# A nanobody against a staphylococcal HeH/LEM domain-containing protein

## The starting complex

The starting design was a 125-residue nanobody that lay against its target, a HeH/LEM domain-containing protein from Staphylococcus, mainly through its CDR3 loop.

Target sequence: MSEYIAKANILFDGAVYFTGETLHLTDADASRIKRYIEPINKKTKQPQPQPTKVDYNELTTSELKKLVEERNLDVVATGKNGSPIKADYVKALEQSDE

Starting nanobody: QVQLVESGGGLVQAGGSLRLACIASGRIDDFYLMAWFRQAPGKEREFVAAIYNKEGSSYYGESVKGRFTISRDNAKNTVYLQMNRLKPEDTAVYFCAAWEDEYYDLVVLDELDFWGQGTQVTVSS

Modelled complex:
Amino acid sequence: MSEYIAKANILFDGAVYFTGETLHLTDADASRIKRYIEPINKKTKQPQPQPTKVDYNELTTSELKKLVEERNLDVVATGKNGSPIKADYVKALEQSDE
Amino acid sequence: QVQLVESGGGLVQAGGSLRLACIASGRIDDFYLMAWFRQAPGKEREFVAAIYNKEGSSYYGESVKGRFTISRDNAKNTVYLQMNRLKPEDTAVYFCAAWEDEYYDLVVLDELDFWGQGTQVTVSS
């Protein structure tokens, strides 16, 4: 099951979830009402104030970029044409945790 | 063909009570869920209450919990909304709605299959 934010009032498994509330749906259920929900990205489920070590390689590049921006980190690009790649973002985040 | 007709709306003073009725033409036992919504001018439609056909379990929006009661009378093909301790903020057009699908454990309440025309409730201060 994955976590979603309700964009409408949803009755699920005997409980009502109002707009803005969090609900947990299977992929099948989520597909049936996709227009009325929004996925919660992995960062809201994984990061904690004092977490165990986070495996940044499991995050998407988009999520990694957001973390780098939030922490005001410099990323050393090693990609083609000077573009950063996923590994560059991971390195920056891992170094910041040291 | 199913039609839902609301009645019982009107003008009432604050602190008063009204009882809305939603009368279904056709086979009300075909609906797994019946609900009330309301919409005030310039505002979005708000969930008020819902009742399951089978077990009669009921659910309420936070703004009406403890003041409103939803009930069902299968013999009269009618769902009721008893509204007590009414406030000016309860002024709205009240809509009855119904969900026909037997898979009622996942229902988007804002997009039910059948809707009534609405009945005006006005609460004066």

All structures and binding effects described here were computed, and none was measured. Residues are numbered sequentially along each chain, without an antibody numbering scheme.

CDR3 ran alongside the target, with backbone hydrogen bonds joining nanobody Asp105, Val107 and Leu109 to target Asp13, Leu11 and Asn9, respectively. Between them, Leu106 and Val108 reached Ile33 in a target helix. CDR2 tyrosines touched target Leu11, and framework Phe47 rested against target Asn9 and Phe18.

Each step introduced substitutions into the baseline, the best nanobody found up to that point, and was judged against it.

## CDR3 and the face around target Ile33

Step 1 was Tyr59Ser + Val108Tyr. Tyr59 in CDR2 had covered target Leu11, Gly14 and Val16, while Val108 had touched target Ile33 and Tyr36. Predicted affinity was lower, and the variant could not be placed reliably. Lost aromatic surface at 59 or crowding at 108 could each have been responsible.

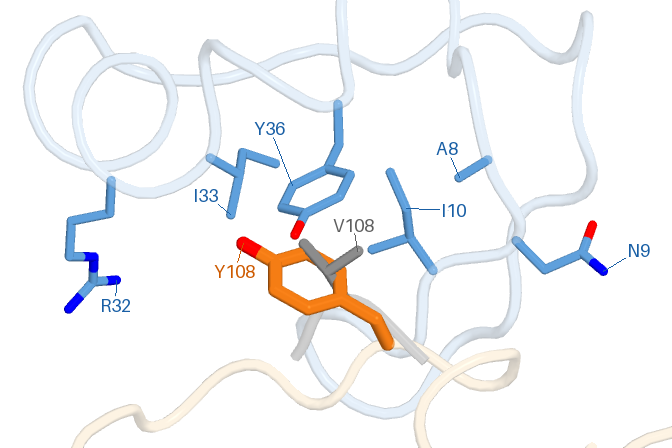
Val108Tyr near target Ile33 and Tyr36, with the old side chain gray, the new one orange and target residues blue. In every panel, a dashed line is a polar contact in that particular model; the text counts only contacts that most of the models share.

Step 2, Leu106Gln, replaced a leucine lodged against target Phe12, Asp29 and Ile33. It was predicted to weaken binding and gave no dependable pose. A polar amide is costly to bury without hydrogen-bond partners, so it probably suited the phenylalanine and isoleucine surfaces poorly.

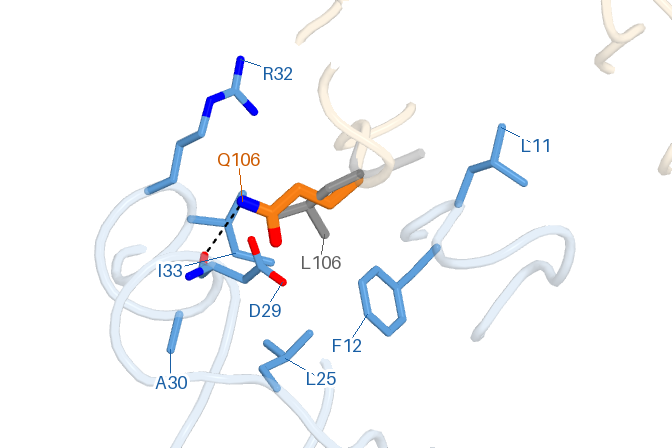
Leu106Gln beside target Phe12, Asp29 and Ile33.

Step 3, Glu111Asp, shortened an acidic side chain that had leaned on target Tyr36. Predicted affinity was essentially unchanged, and the baseline stayed. The aspartate kept that contact, hydrogen-bonded to Tyr36 and formed a salt bridge with target Arg35. Such bonds may gain little where they merely replace bonds to water.

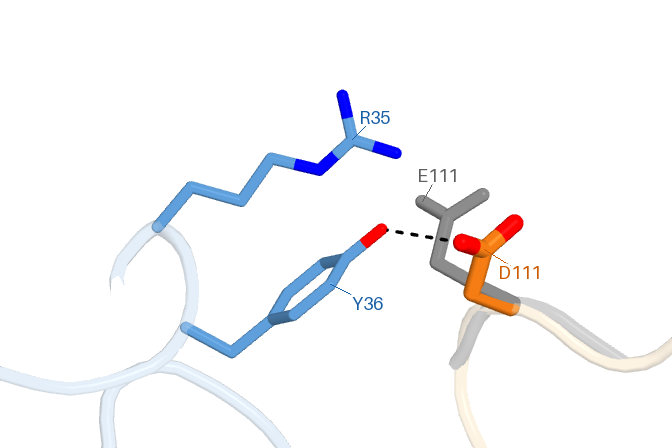
Glu111Asp with target Arg35 and Tyr36, the old nanobody laid onto the new pose.

In step 4, Leu106Val + Val108Gly shrank both residues that met target Ile33, one also touching Phe12 and Asp29, the other Tyr36. The modelled interface deteriorated, and its geometry became uncertain. Less hydrophobic coverage was a plausible cause, as was the flexibility of glycine, but the pair could not be separated.

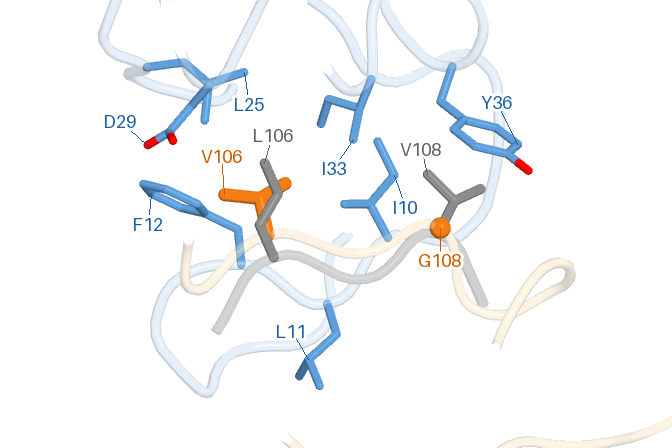
Leu106Val + Val108Gly near target Phe12, Ile33 and Tyr36.

## The surface around target Asn9 and Leu11

Step 5 introduced Leu109Glu + Asp110Thr. Beyond its backbone bond, Leu109 had lain against target Asn9, Leu11 and Val16; Asp110 had touched target Ala8 and hydrogen-bonded to Asn9. The pair was predicted to destabilize the complex, and no trustworthy arrangement emerged. A charge on a largely nonpolar patch may have been unfavorable, as may the loss of the aspartate.

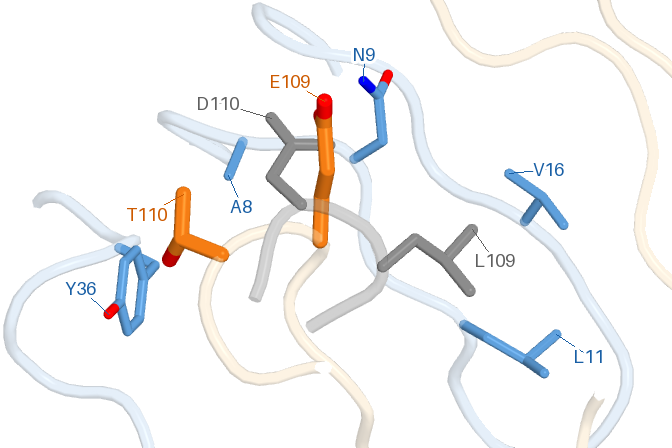
Leu109Glu + Asp110Thr, laid onto the earlier pose, with target Ala8, Asn9, Leu11 and Val16.

Step 6, Tyr52Val + Leu109Gln, altered a CDR2 tyrosine and a CDR3 leucine that had both contacted target Leu11. Predicted affinity fell, with the binding mode left unresolved. One side chain became smaller and the other more polar, and either change could have left Leu11 less well covered.

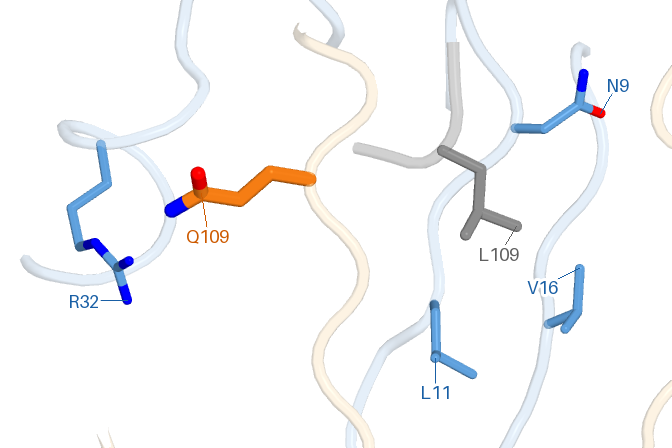
Leu109Gln, laid onto the earlier pose, near target Asn9, Leu11 and Val16.

Step 7 was Leu33Tyr + Val108Tyr. Nanobody Leu33, in CDR1, had only grazed target Leu11, whereas Val108 sat against target Ile33 and Tyr36. Binding was predicted to weaken, and the model settled on no clear pose. Tyrosine at 108 had now appeared twice with this result, suggesting limited room, although it was never tested alone.

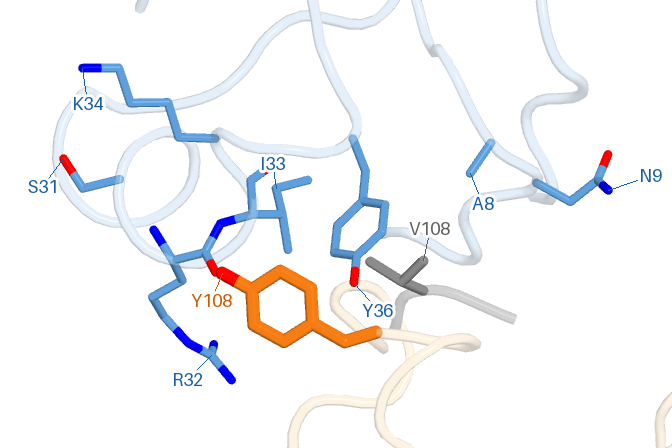
Val108Tyr, laid onto the earlier pose, near target Arg32, Ile33 and Tyr36.

Step 8, Leu109Tyr, changed only the leucine facing target Asn9, Leu11 and Val16. The modelled interface deteriorated, and the variant's position was doubtful. Tyrosine offers ample nonpolar surface, so shape probably mattered here too: a long, flat ring may not fit where a compact aliphatic group did.

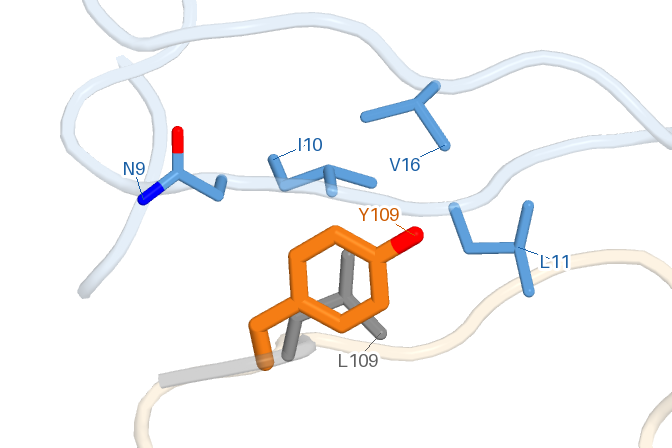
Leu109Tyr, laid onto the earlier pose, beside target Asn9, Leu11 and Val16.

Step 9 combined Tyr59Asn + Val108Ile, replacing the tyrosine over target Leu11, Gly14 and Val16 and the valine against target Ile33 and Tyr36. Predicted affinity stayed about level, so neither was kept. Asn59 traded the ring's contacts for a hydrogen bond to the Gly14 backbone. Ile108 additionally reached target Ile10, while Asp110 lost touch with target Ala8. Gains and losses may have cancelled, or each may have been small.

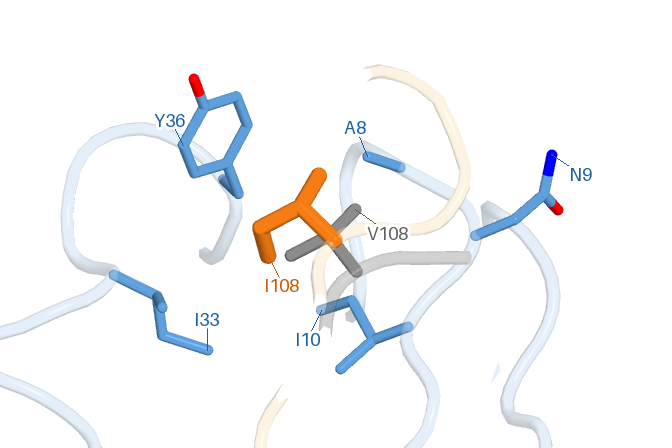
Val108Ile with target Ile10, Ile33 and Tyr36, the old nanobody laid onto the new pose.

## The flanks of the CDR3 contact

Step 10, Tyr104Leu, replaced a CDR3 residue that had merely brushed target Leu11. Predicted affinity was higher, and this variant became the baseline. The leucine made equally little contact, so the contacts did not explain the gain. An effect on the loop's conformation was one possibility.

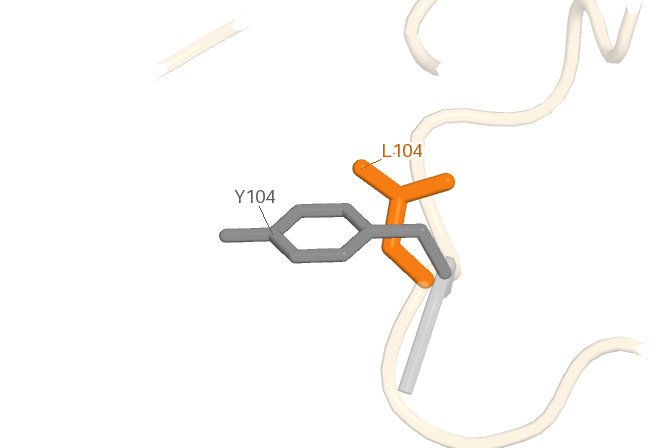
Tyr104Leu, the old nanobody laid onto the new pose, with no target residue close enough to be drawn.

In step 11, Asp110Ser removed an aspartate that in this baseline touched target Ala8 and hydrogen-bonded to both the backbone and side chain of Asn9. The substitution was predicted to weaken binding, and no credible pose was found. A short, neutral hydroxyl side chain probably could not reproduce the carboxylate's bonding.

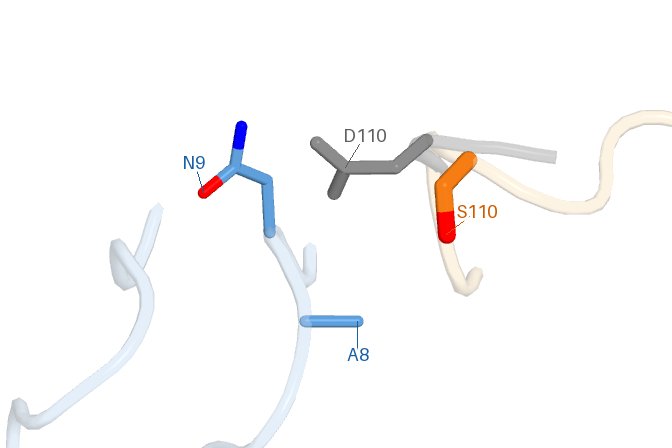
Asp110Ser beside target Ala8 and Asn9.

Step 12 was Asp105Asn + Asp110Pro. Asp105 had shared a backbone bond with target Asp13 while lying near the like charge of target Asp29; Asp110 had held target Asn9. Predicted affinity was much lower, and the complex was poorly defined. Proline was the likelier culprit, since it lacks both a polar side chain and a backbone amide hydrogen, though this step could not establish that.

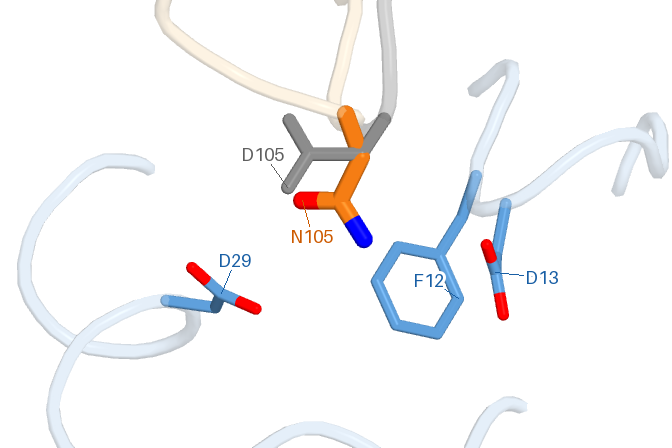
Asp105Asn near target Phe12, Asp13 and Asp29.

Step 13, Leu106Ile + Leu109Arg, changed the leucines facing target Phe12 and Ile33 on one side and target Leu11 and Val16 on the other. The modelled interface deteriorated sharply, leaving no reliable placement. Arginine's bulk and charge seemed ill suited to the Leu11 patch, but isoleucine's different branching could also have contributed.

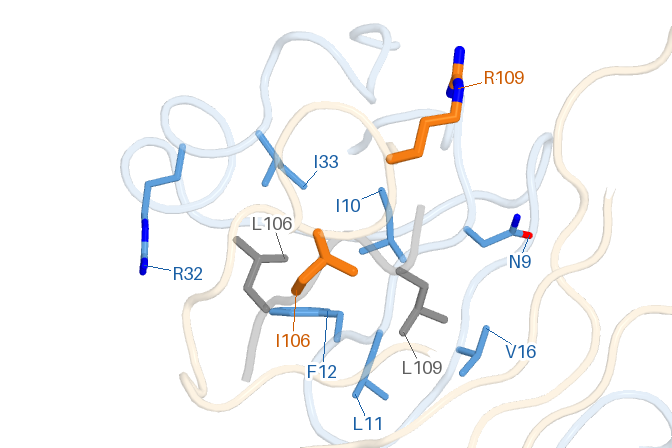
Leu106Ile + Leu109Arg, laid onto the earlier pose, with target Leu11, Phe12, Val16 and Ile33.

Step 14 paired Tyr52Leu + Asp105Asn. Tyr52 by now only skimmed target Leu11, and Asp105, bonded through its backbone to target Asp13, still lay near target Asp29. The pair was predicted to stabilize the complex and was carried forward. Leu52 remained marginal, and Asn105 kept the backbone bond without the charge clash. Nanobody Leu33 and Tyr103 lost contact with target Leu11 and Arg32, respectively. Relief of repulsion was a reasonable explanation, although neither substitution was isolated.

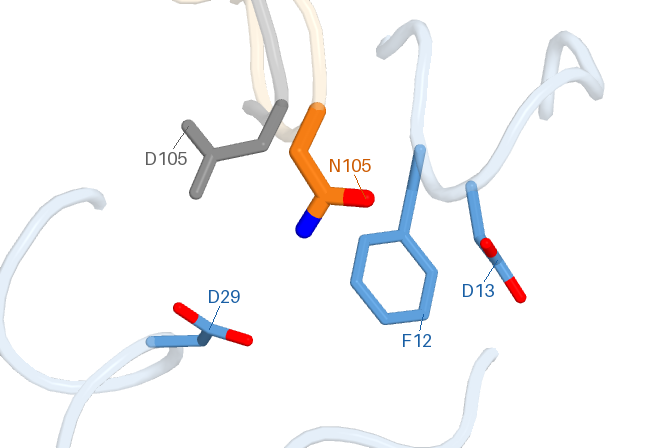
Asp105Asn with target Asp13 and Asp29, the old nanobody laid onto the new pose.

## CDR3 beside target Ala8, Asn9 and Tyr36

Step 15, Val108Ile + Asp110Glu, lengthened the valine against target Ile33 and Tyr36 and the aspartate against target Ala8 and Asn9. Predicted affinity was lower. Ile108 again reached target Ile10, and Glu110 kept the Asn9 bonds but lost Ala8. Nanobody Tyr59 exchanged target Leu11 for Phe18, nanobody Tyr32 met Leu11, and Glu111 hydrogen-bonded to target Tyr36. These changes suggested a shift in seating that the added contacts did not repay.

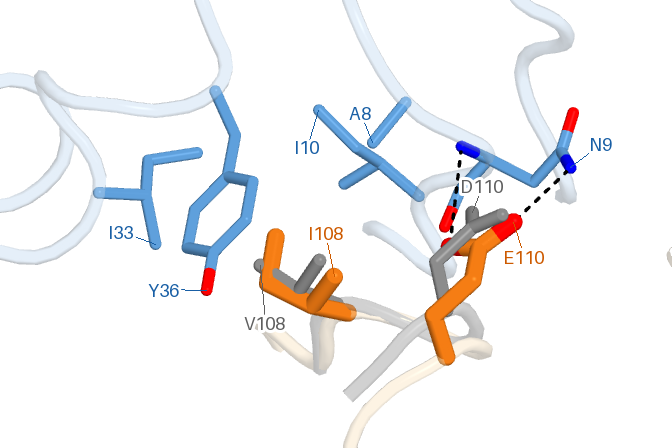
Val108Ile + Asp110Glu with target Ala8, Asn9, Ile10, Ile33 and Tyr36.

Step 16 made Asp110Glu alone, at the same contact with target Ala8 and Asn9. It was predicted to weaken binding, so isoleucine was not needed to explain the previous loss. Glutamate retained the aspartate's contacts, but Tyr59 again left target Leu11. Nanobody Tyr32 and Leu52 met that residue, and Leu52 also touched target Gly14. The extra methylene may have preserved the local bonds at the expense of the wider fit.

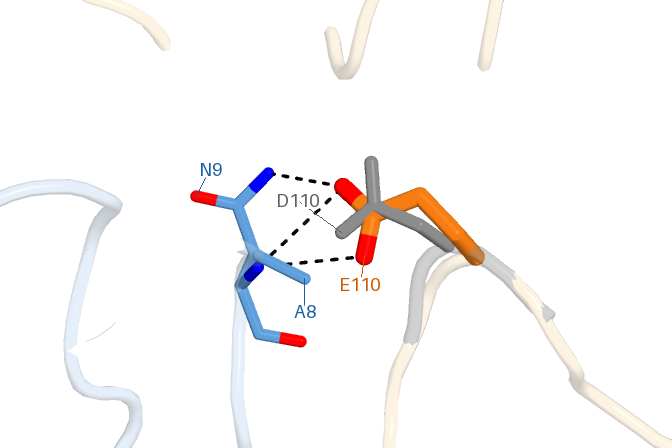
Asp110Glu beside target Ala8 and Asn9.

In step 17, Asp110Gln + Glu111Val removed the acids that had contacted target Ala8 and Asn9, and target Tyr36, respectively. The modelled interface deteriorated. Gln110 kept its predecessor's contacts, but Val111 scarcely reached Tyr36. Once more Tyr59 lost target Leu11, which nanobody Tyr32, Leu33 and Leu52 now touched. The resemblance to step 16 pointed to length at 110, though the valine could have shared the blame.

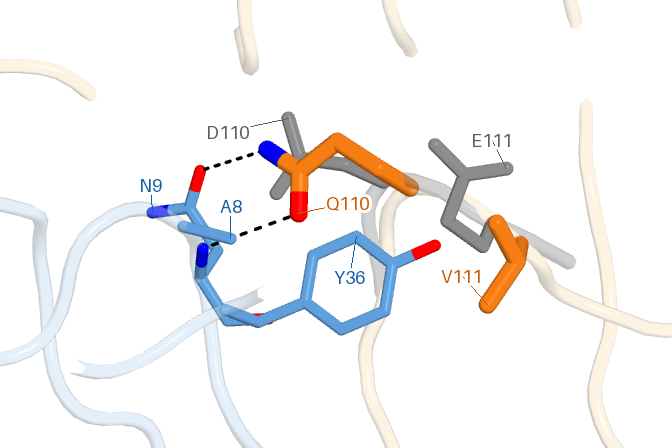
Asp110Gln + Glu111Val with target Ala8, Asn9 and Tyr36.

## The loop at target Asp13 and Gly14

Step 18 was Ser57Arg + Asn105Met. Ser57 in CDR2 had made no persistent target contact, and Asn105 had engaged target Asp13 only through the backbone. The pair was predicted to strengthen binding and became the baseline. Arg57 hydrogen-bonded to the backbone of target Gly14, while Met105 kept its backbone bond and also rested against Asp13. Both longer side chains apparently extended the interface, and their shares of the gain were unknown.

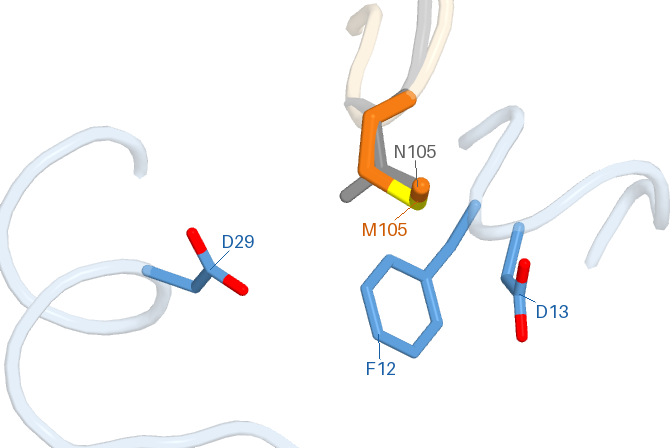
Asn105Met near target Phe12, Asp13 and Asp29.

Step 19, Met105Asn + Val107Leu, replaced residues that had both backbone bonds and side-chain contacts with target Asp13 and Leu11, respectively. Predicted affinity was far lower, and the baseline was retained. The backbone bonds survived, but both side-chain contacts disappeared. Asn105 had been tolerated earlier, which cast suspicion on Leu107: valine's β-branching favors an extended backbone and may have fitted Leu11 better. Losing the methionine could also have mattered.

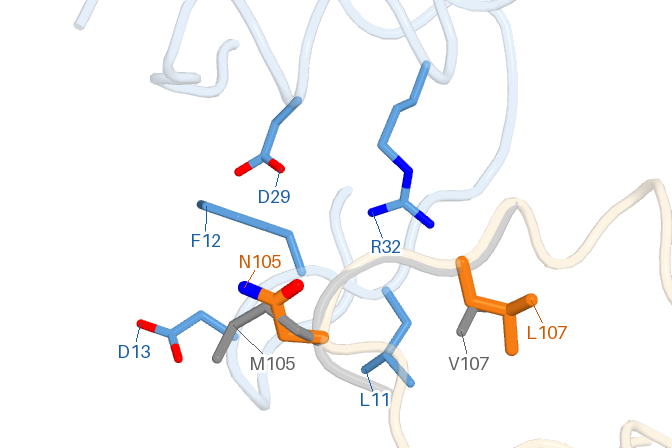
Met105Asn + Val107Leu with target Leu11, Phe12 and Asp13.

## What the target wants from a binder

The best design came from step 18 and differed from the start by Tyr52Leu + Ser57Arg + Tyr104Leu + Asp105Met. Its predicted affinity was much higher than the start's, with moderate confidence in the modelled interface.

Best nanobody: QVQLVESGGGLVQAGGSLRLACIASGRIDDFYLMAWFRQAPGKEREFVAAILNKEGRSYYGESVKGRFTISRDNAKNTVYLQMNRLKPEDTAVYFCAAWEDEYLMLVVLDELDFWGQGTQVTVSS

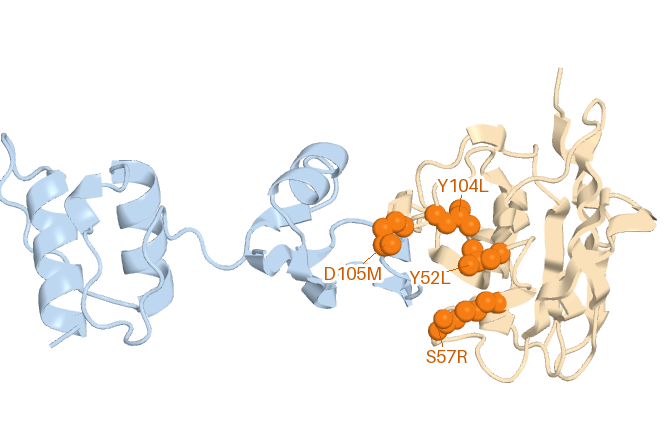
The whole final complex, with the target pale blue, the nanobody pale orange and side chains that differ from the start as orange spheres.

The predictions favored a CDR3 whose backbone paired with target Asn9, Leu11 and Asp13 and carried compact aliphatic side chains. These were leucine at 106 against target Phe12 and Ile33, valine at 107 against Leu11, valine or possibly isoleucine at 108 against Ile33 and Tyr36, and leucine at 109 against Leu11 and Val16. Aspartate at 110 appeared to have the length and polarity suited to target Asn9, and either acid served at 111 beside target Tyr36.

The predicted gains arose at the margins. They came with leucine at 104 and, in paired substitutions, with leucine at 52, an uncharged residue at 105 near target Asp13 and Asp29, and arginine at 57 reaching the target Gly14 backbone. Nanobody Phe47, Tyr59 and Tyr103 completed the interface, meeting target Phe18, Val16 and Arg32, respectively.

Single substitutions argued against glutamine at 106, tyrosine at 109, and serine or glutamate at 110. Paired ones cautioned, less firmly, against leucine at 107, tyrosine or glycine at 108, polar or charged residues at 109, and proline at 110. Added contacts did not by themselves raise predicted affinity, and the best modelled binder left the central CDR3 side chains as they began.